# Side-chain changes in a minibinder against a CHCH domain-containing protein

The target is a CHCH domain-containing protein from Heterotrichida, possibly a single domain of it. The binder is a 94-residue minibinder.

Target sequence: MSWNFFDSWKSKRSSEKPIKCNEKEMADQESKCKKIYSVWQECVDNCGFNDPVCREKHLDKYYKCVTIQNRMKTYLLDQDLHK

Starting binder sequence: SSEEEVVRILRDALRFLEKNGKPFEDEEMNIAGFVKDDRAVMALRIDGKIFIGLVERRGDEYEADILPPPGAPPEKVREAAERMLEALKRLLSQ

Here is the predicted structure of the unmutated complex.
């Protein structure tokens, strides 16, 4: 069993770069993530938390969307702090 | 790209624990997931919305990384983390 798997995962998340965007692009991303979440939740409601299709197809899309959303938020927060 | 690799690490963590961990379900806490050693991936339902957490204990310290539903207020994210950490404590006391 490798503890390095989880430590590597945390390290990579903390090193993600901001994504340059404006407020309109941020709002579009949030709307996209909300739609993806709804599809994933329907899959889970029908098939269960651990269903491979729900996890590999729908949860993966949601995670990718939220990761991009968070990197956009980081960029916008950094811009506000340096106004 | 490296960004896709970071996102895939969360998916690989769930696969790793599904393959190598022990499944659990806590009907009282409305939580399900997989646990191995002092780490777990959990799904928690609050008011019909699902929170996913990667939760661990390191000695006397606990840490939770929460993937919340859209628009979840910070207070609900904190509640989810606290409930998932409690679920981990119950699992590890068995």
């Amino acid at each position: 069993m490798s503890w390095n798997f989880f430590d590597s995962w945390k390290s990579k998340r903390s090193s993600e770069k901001p994504i340059k965007c404006n407020e309109k692009e941020m709002a579009d991303q949030e709307s996209k993530c909300k739609k993806i979440y709804s599809v994933w939740q329907e899959c889970v409601d029908n098939c269960g938390f651990n269903d491979p299709v729900c996890r590999e197809k729908h949860l993966d899309k949601y995670y990718k969307c939220v990761t991009i959303q968070n990197r956009m938020k980081t960029y916008l927060l950094d811009q506000d702090l340096h106004k | 790209s490296s960004e896709e690799e970071v996102v895939r690490i969360l998916r690989d963590a769930l696969r790793f624990l599904e393959k190598n961990g022990k499944p659990f379900e806590d009907e009282e806490m409305n939580i399900a997931g997989f646990v191995k050693d002092d780490r777990a991936v959990m799904a928690l339902r609050i008011d019909g919305k699902i929170f996913i957490g990667l939760v661990e204990r390191r000695g006397d310290e606990y840490e939770a990384d929460i993937l919340p539903p859209p628009g979840a207020p910070p207070e609900k994210v904190r509640e989810a983390a606290e409930r998932m950490l409690e679920a981990l404590k119950r699992l590890l006391s068995q």

The site is mostly helical and rich in aromatic residues. The binder's first helix lies against target Phe6, Arg55 and Tyr63, while its strands and loops cover target Tyr37, Trp40, Val44, Phe49 and Tyr62. Salt bridges reach target Asp7, Lys10, Asp45, Arg55 and Asp60.

All structures and effects described here are computed, not measured. Each variant is made from the best design so far, the incumbent, and its changes carry forward only if it replaces that design.

## 1. K49Y

Modeling suggests that the binder retains its affinity upon K49Y. Binder Lys49, on strand 4, only grazes target Tyr37 and Gln41, and the tyrosine finds no lasting partner. An aromatic neighbor evidently does not guarantee ring stacking. The starting design remains the incumbent.

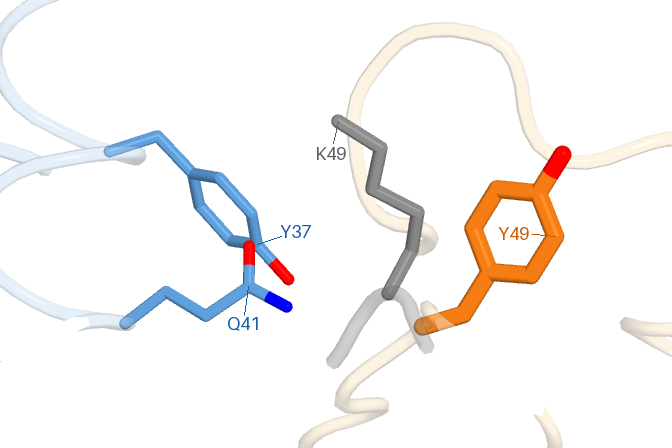
K49Y near target Tyr37 and Gln41, with the old side chain in gray, the new one in orange and target residues in blue. Throughout, dashed lines are the polar contacts of just the one model drawn; only those that persist from model to model count as bonds in the text.

## 2. R39W/P69I

For R39W/P69I, predicted binding shows no clear shift. On binder strand 3, Arg39 pairs with target Asp7, hydrogen-bonds to the Trp3 backbone and rests on Trp3 and Phe6. Tryptophan instead packs against target Phe5, Phe6 and Trp9, perhaps an even trade of polar bonds for aromatic contact. In a binder loop, Ile69 meets target Tyr37 as proline does. Neither change is kept.

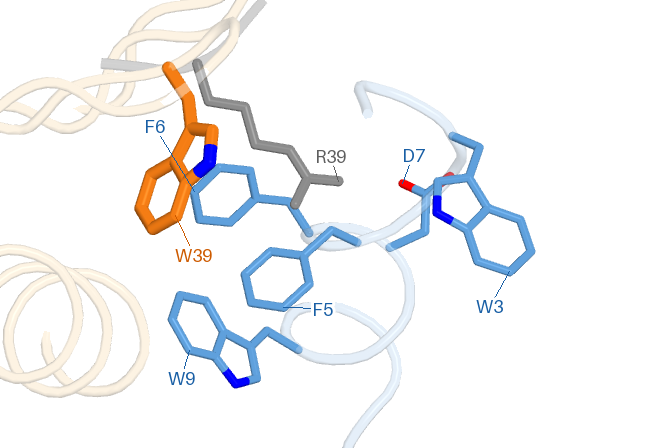
R39W with target Trp3, Phe5, Phe6, Asp7 and Trp9.

## 3. R45P

Here R45P lowers predicted binding. Binder Arg45, on strand 3, forms a salt bridge with target Asp45. The variant cannot be placed reliably, so any explanation is tentative: proline removes the charge and, lacking a backbone NH, may also disturb the sheet. Arg45 stays.

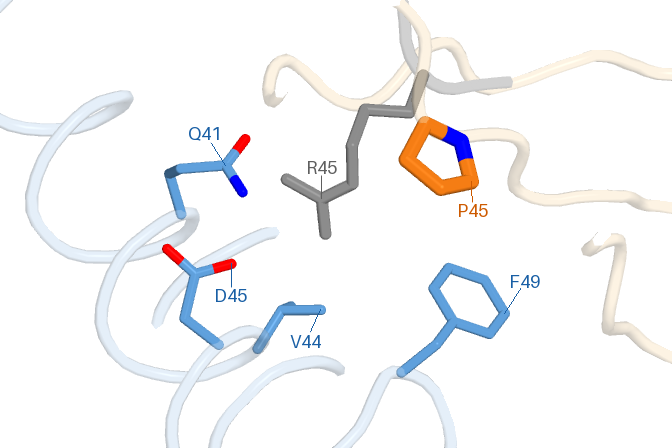
R45P with target Gln41, Val44, Asp45 and Phe49.

## 4. L10V/L54I

For the binder carrying L10V/L54I, modeled association is on par with the incumbent. Shortening binder Leu10 on helix 1 gives up its contact with target Tyr63, while Ile54 on strand 4 newly reaches target Phe6. Elsewhere, helix 1 gains packing as binder Ile50 and Leu67 lose some. These shifts may cancel, and the pair is dropped.

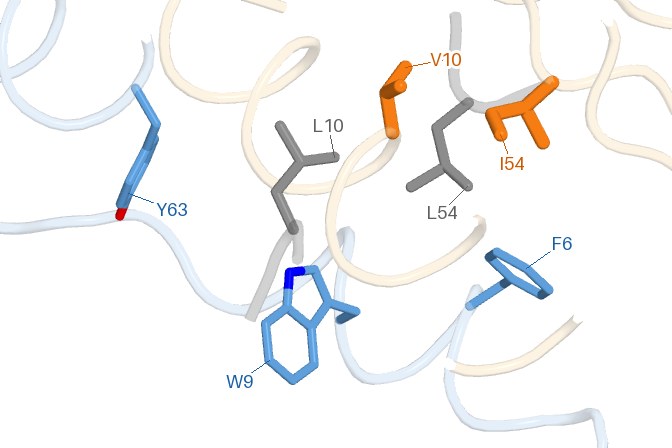
L10V/L54I with target Phe6, Trp9 and Tyr63.

## 5. E56V

The E56V variant and the incumbent are expected to bind about equally. Binder Glu56, on strand 4, pairs with target Lys10, whereas valine makes no persistent contact. This salt bridge seems to contribute little, as is common where water competes for the charges. The incumbent stands.

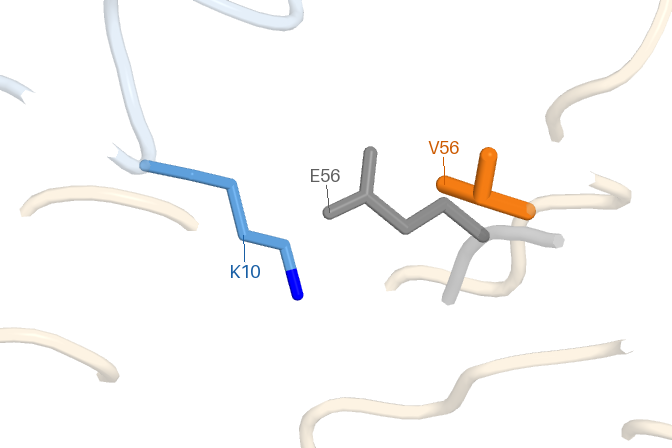
E56V beside target Lys10.

## 6. K49N/L54Y

Modeling suggests that affinity holds roughly steady upon K49N/L54Y. Both binder positions lie on strand 4, where Lys49 brushes target Tyr37 and Gln41 and Leu54 has no regular partner. The variant's placement is uncertain, so the new side chains cannot be assigned contacts. Neither is adopted.

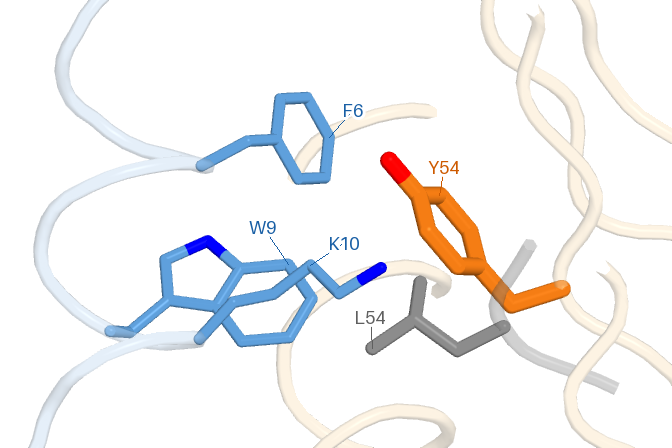
L54Y with target Phe6, Trp9 and Lys10.

## 7. A43G/D65N

For A43G/D65N, predicted binding moves sharply upward. Binder Ala43, on strand 3, packs against target Phe49, which glycine only skims. On strand 5, binder Asp65 and its neutral replacement both lie at the fringe of target Lys10. Elsewhere, binder Ala13 gains target Trp9, while binder Leu10 loses target Tyr63 and some contacts with target Trp3 disappear.

These contacts do not readily explain so large a gain. Removing a methyl group may let the sheet settle differently around Phe49, but neither change is tested alone. The pair becomes the incumbent.

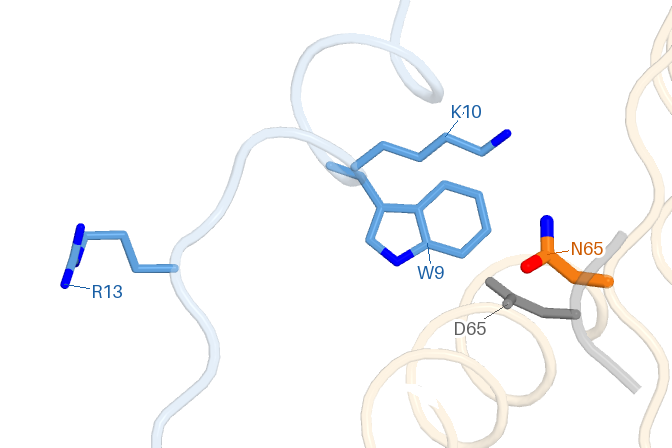
D65N with target Trp9, Lys10 and Arg13.

## 8. K49Y

Here K49Y, made on the new incumbent, lowers predicted binding. Binder Lys49 lightly touches target Tyr37 and Gln41, and tyrosine keeps only the glancing contact with Gln41. Among other shifts, binder Glu18 approaches the like-charged target Glu56, though no cause is clear. Lys49 stays, and the contrast with variant 1 shows that a change's effect can depend on its background.

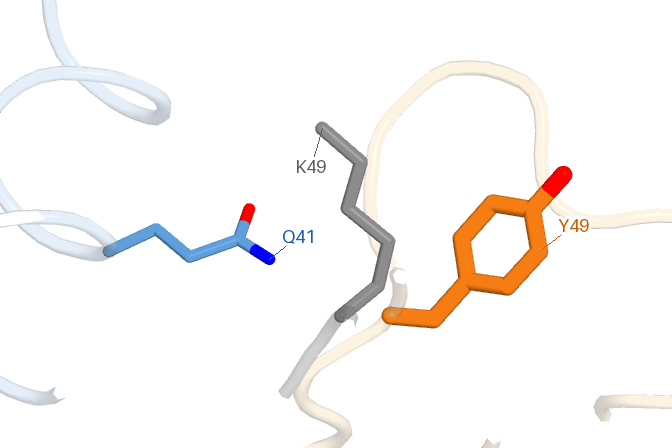
K49Y near target Gln41, with the old binder laid onto the new pose.

## 9. E5D/R15K

With E5D/R15K, computed association is level with the incumbent. On binder helix 1, Arg15 pairs with target Asp60 but also sits near the positive target Arg55. Lysine engages neither, so an attraction and a repulsion may vanish together. Binder position 5 stays peripheral, moving from target Lys10 and Glu16 toward Lys12 and Ser14. Both changes are set aside.

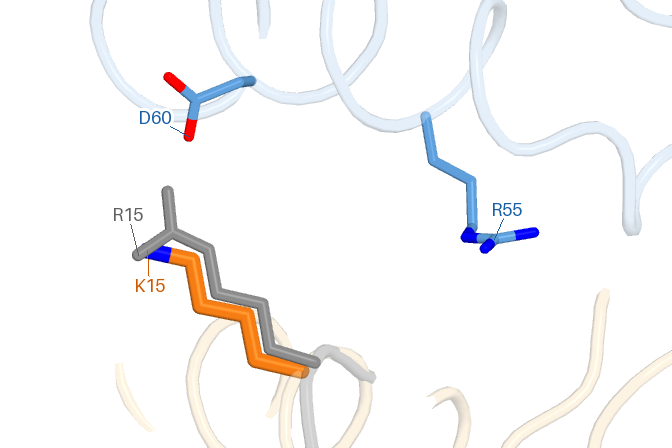
R15K with target Arg55 and Asp60.

## 10. G43F

Against the incumbent, the G43F variant is predicted to bind more weakly. Binder Gly43 hardly reaches target Phe49, whereas phenylalanine contacts Trp40, Phe49 and Leu59. However, binder Ile52 loses Phe49, and binder Gly33 loses its backbone hydrogen bond to target Asn50. The ring probably crowds a patch that Ile52 already serves, so glycine stays.

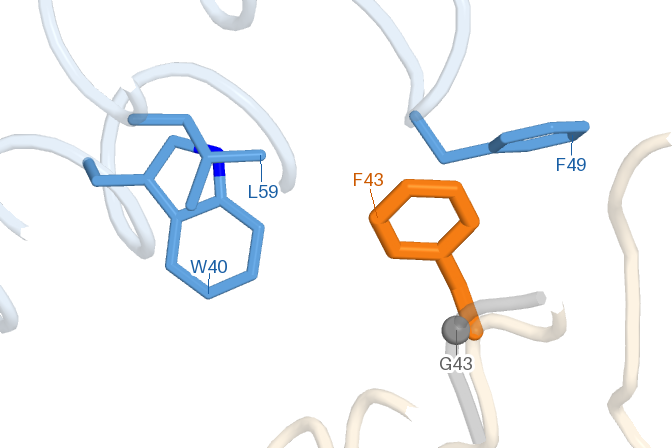
G43F with target Trp40, Phe49 and Leu59.

## 11. I52L

Modeling suggests that the binder loses a great deal of affinity upon I52L. Binder Ile52, on strand 4, fits against target Trp40, Phe49 and Leu59. Leucine keeps Phe49 but exchanges the others for Tyr63, and the backbone bond from binder Gly33 to target Asn50 is lost again. Since these side chains are isomers, the patch appears sensitive to where the chain branches. Ile52 is retained.

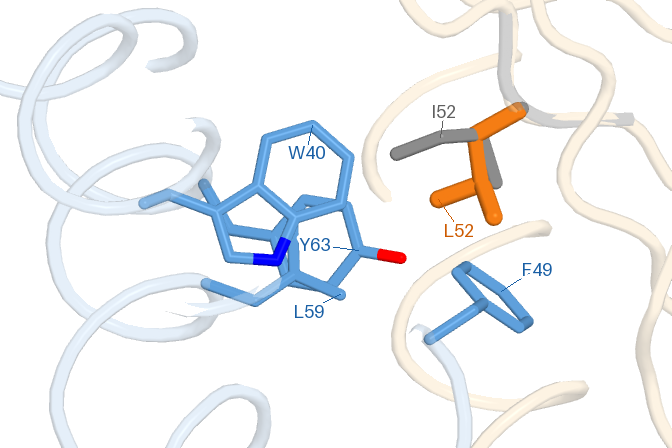
I52L with target Trp40, Phe49, Leu59 and Tyr63.

## 12. E4T

For E4T, predicted binding moves in neither direction. Binder Glu4, on helix 1, forms a salt bridge with target Arg71 while lying against the like-charged Glu16. Threonine still touches Glu16 but sheds both charge interactions, which plausibly offset each other. The change is not kept.

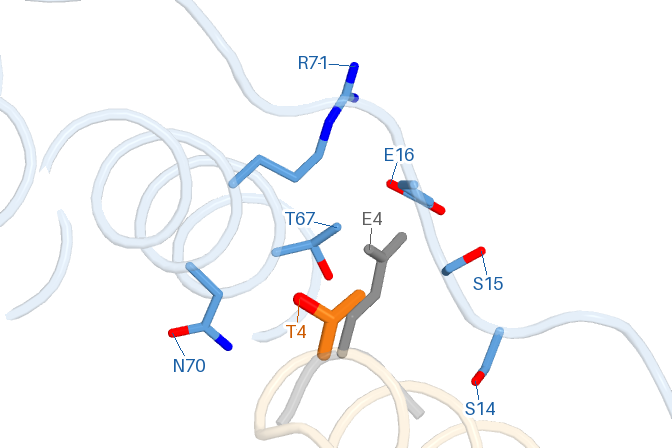
E4T with target residues including Glu16, Thr67, Asn70 and Arg71.

## 13. R58E

Here R58E keeps computed binding steady. Binder Arg58, on strand 4, pairs with target Asp7 close to the positive Lys10. Glutamate could in principle pair with that lysine, but it forms no stable contact. The arginine's mixed surroundings may leave little to lose, and the incumbent is unchanged.

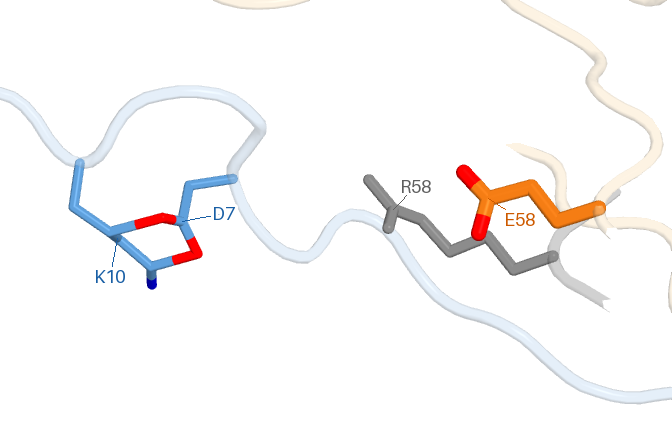
R58E with target Asp7 and Lys10.

## 14. E4W/V7I

For the binder carrying E4W/V7I, modeled association is disfavored relative to the incumbent. On binder helix 1, Trp4 rests on target Glu16 and Asn70 without the salt bridge to Arg71. Ile7 keeps valine's contact with target Tyr63 and adds Val66. Farther along, binder Ile9 and Ala13 lose target Trp9, suggesting that the added bulk shifts the helix. The loss cannot be assigned to either change, and both are dropped.

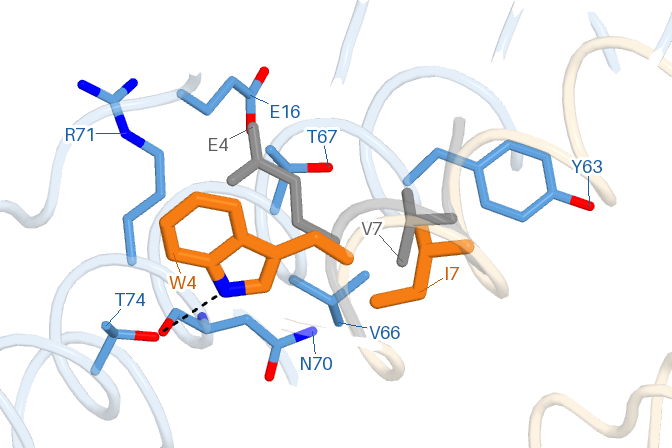
E4W/V7I with target residues including Glu16, Tyr63, Val66, Asn70 and Arg71.

## 15. K36L

The K36L variant is predicted to bind more tightly than the incumbent. Neither lysine nor leucine at this position on binder strand 2 makes sustained contact with the target, so the contacts offer no explanation. An indirect effect on the binder's own structure is possible. K36L joins A43G/D65N in the incumbent.

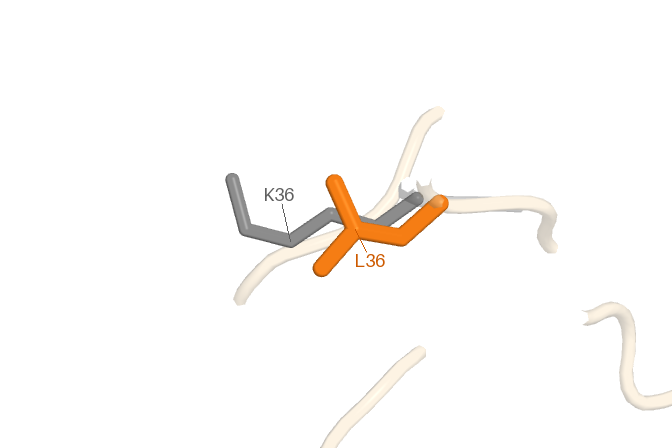
K36L, with no target residue close enough to draw.

## 16. D38I

Modeling suggests that the binder keeps its affinity upon D38I. Binder Asp38 sits in a loop and does not engage the target, nor does isoleucine. The added hydrophobic surface apparently has nothing on the target to cover, and Asp38 remains.

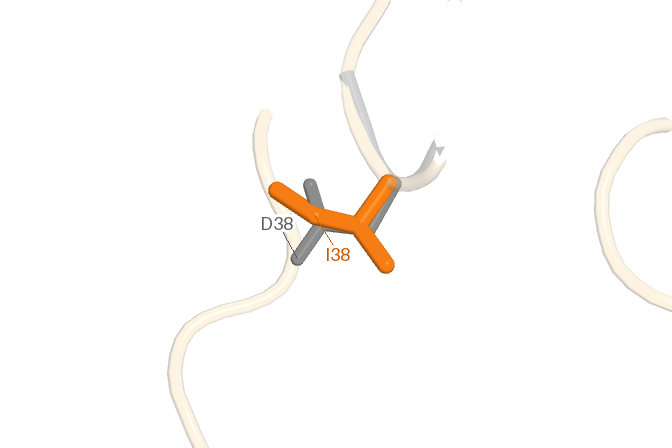
D38I, with the old binder laid onto the new pose and no target residue close enough to draw.

## 17. L14F

For L14F, the predicted direction of binding is downward. Binder Leu14, on helix 1, lies against target Arg55. Phenylalanine keeps that contact and extends to target Phe49, which binder Ile52 then loses. As with G43F, a new ring seems to displace a better-fitting neighbor. Leu14 stays.

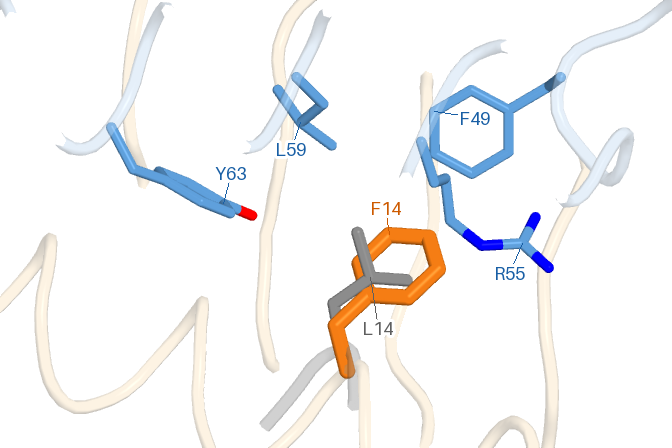
L14F with target Phe49, Arg55, Leu59 and Tyr63.

## 18. V7Y

Here V7Y greatly lowers predicted binding. Binder Val7, on helix 1, sits against target Tyr63. No dependable arrangement emerges for the variant, so its contacts are unknown. Tyrosine may simply be too large, a reading consistent with E4W/V7I. The incumbent keeps valine.

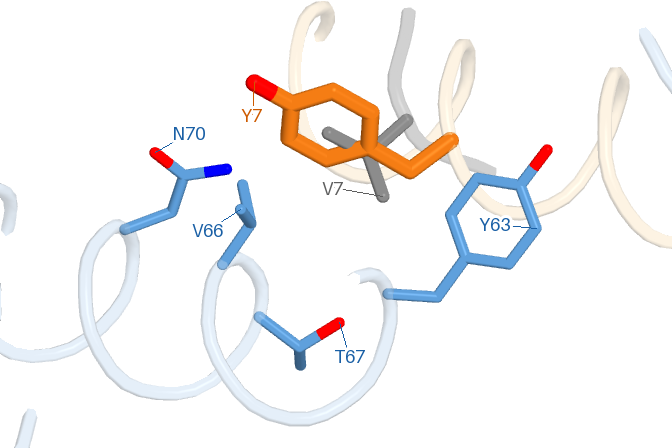
V7Y with target Tyr63, Val66, Thr67 and Asn70.

## 19. E3L

For the binder carrying E3L, computed association is favored over the incumbent. Binder Glu3, at the start of helix 1, forms a salt bridge with target Lys73, whereas leucine packs against target Asn70. Covering this part of the target's helix may be worth more than a flexible charge pair. E3L is carried forward.

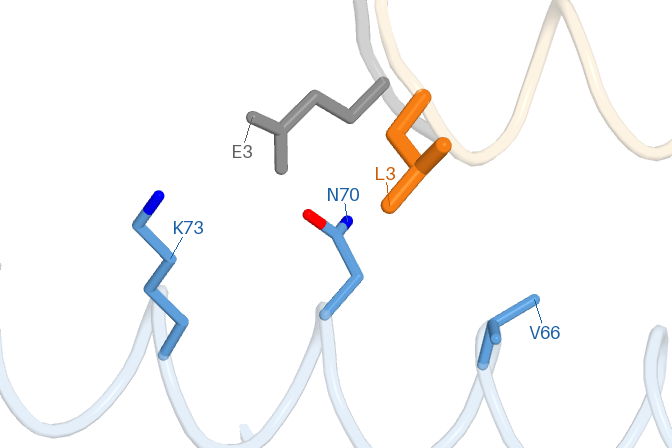
E3L with target Val66, Asn70 and Lys73.

## The resulting design

The best design overall carries E3L/K36L/A43G/D65N. Its predicted binding is far better than that of the starting design, and its interface is modeled with confidence.

Final binder sequence: SSLEEVVRILRDALRFLEKNGKPFEDEEMNIAGFVLDDRAVMGLRIDGKIFIGLVERRGDEYEANILPPPGAPPEKVREAAERMLEALKRLLSQ

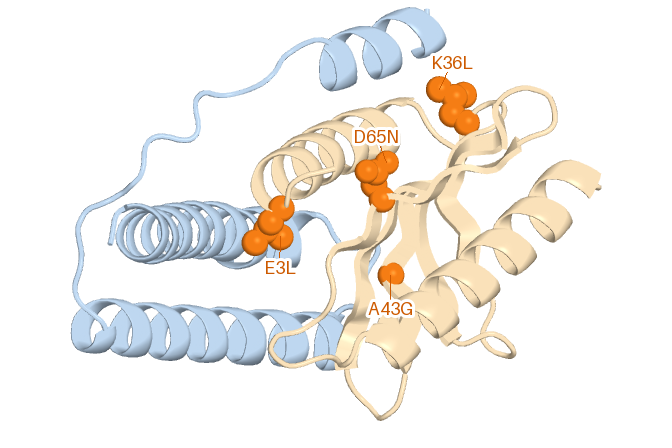
The whole final complex, with the target in pale blue, the binder in pale orange and side chains that differ from the start as orange spheres.

## What this target wants from a binder

The predictions favor a close fit to the hydrophobic patch of target Trp40, Phe49 and Leu59. Binder position 52 covers it far better with isoleucine than with leucine, while binder Ile50 packs alongside on target Trp40 and Val44. Phenylalanine at binder position 14 or 43 is disfavored, and in both cases Ile52 loses Phe49. Glycine at 43 with asparagine at 65 is strongly favored as a pair.

On binder helix 1, the predictions favor compact valine at 7 against target Tyr63, leucine at 14 against target Arg55, and leucine at 3 against target Asn70. Leucine at binder position 36 also helps, for reasons the contacts do not reveal.

The salt bridges from binder positions 4, 15, 56 and 58 each appear dispensable. Arginine at binder position 45, facing target Asp45, is preferred to proline, though its charge and its backbone are not tested separately. Above all, the predictions argue against proline at that strand position, tyrosine at position 7, and changes that disturb the packing of Ile52.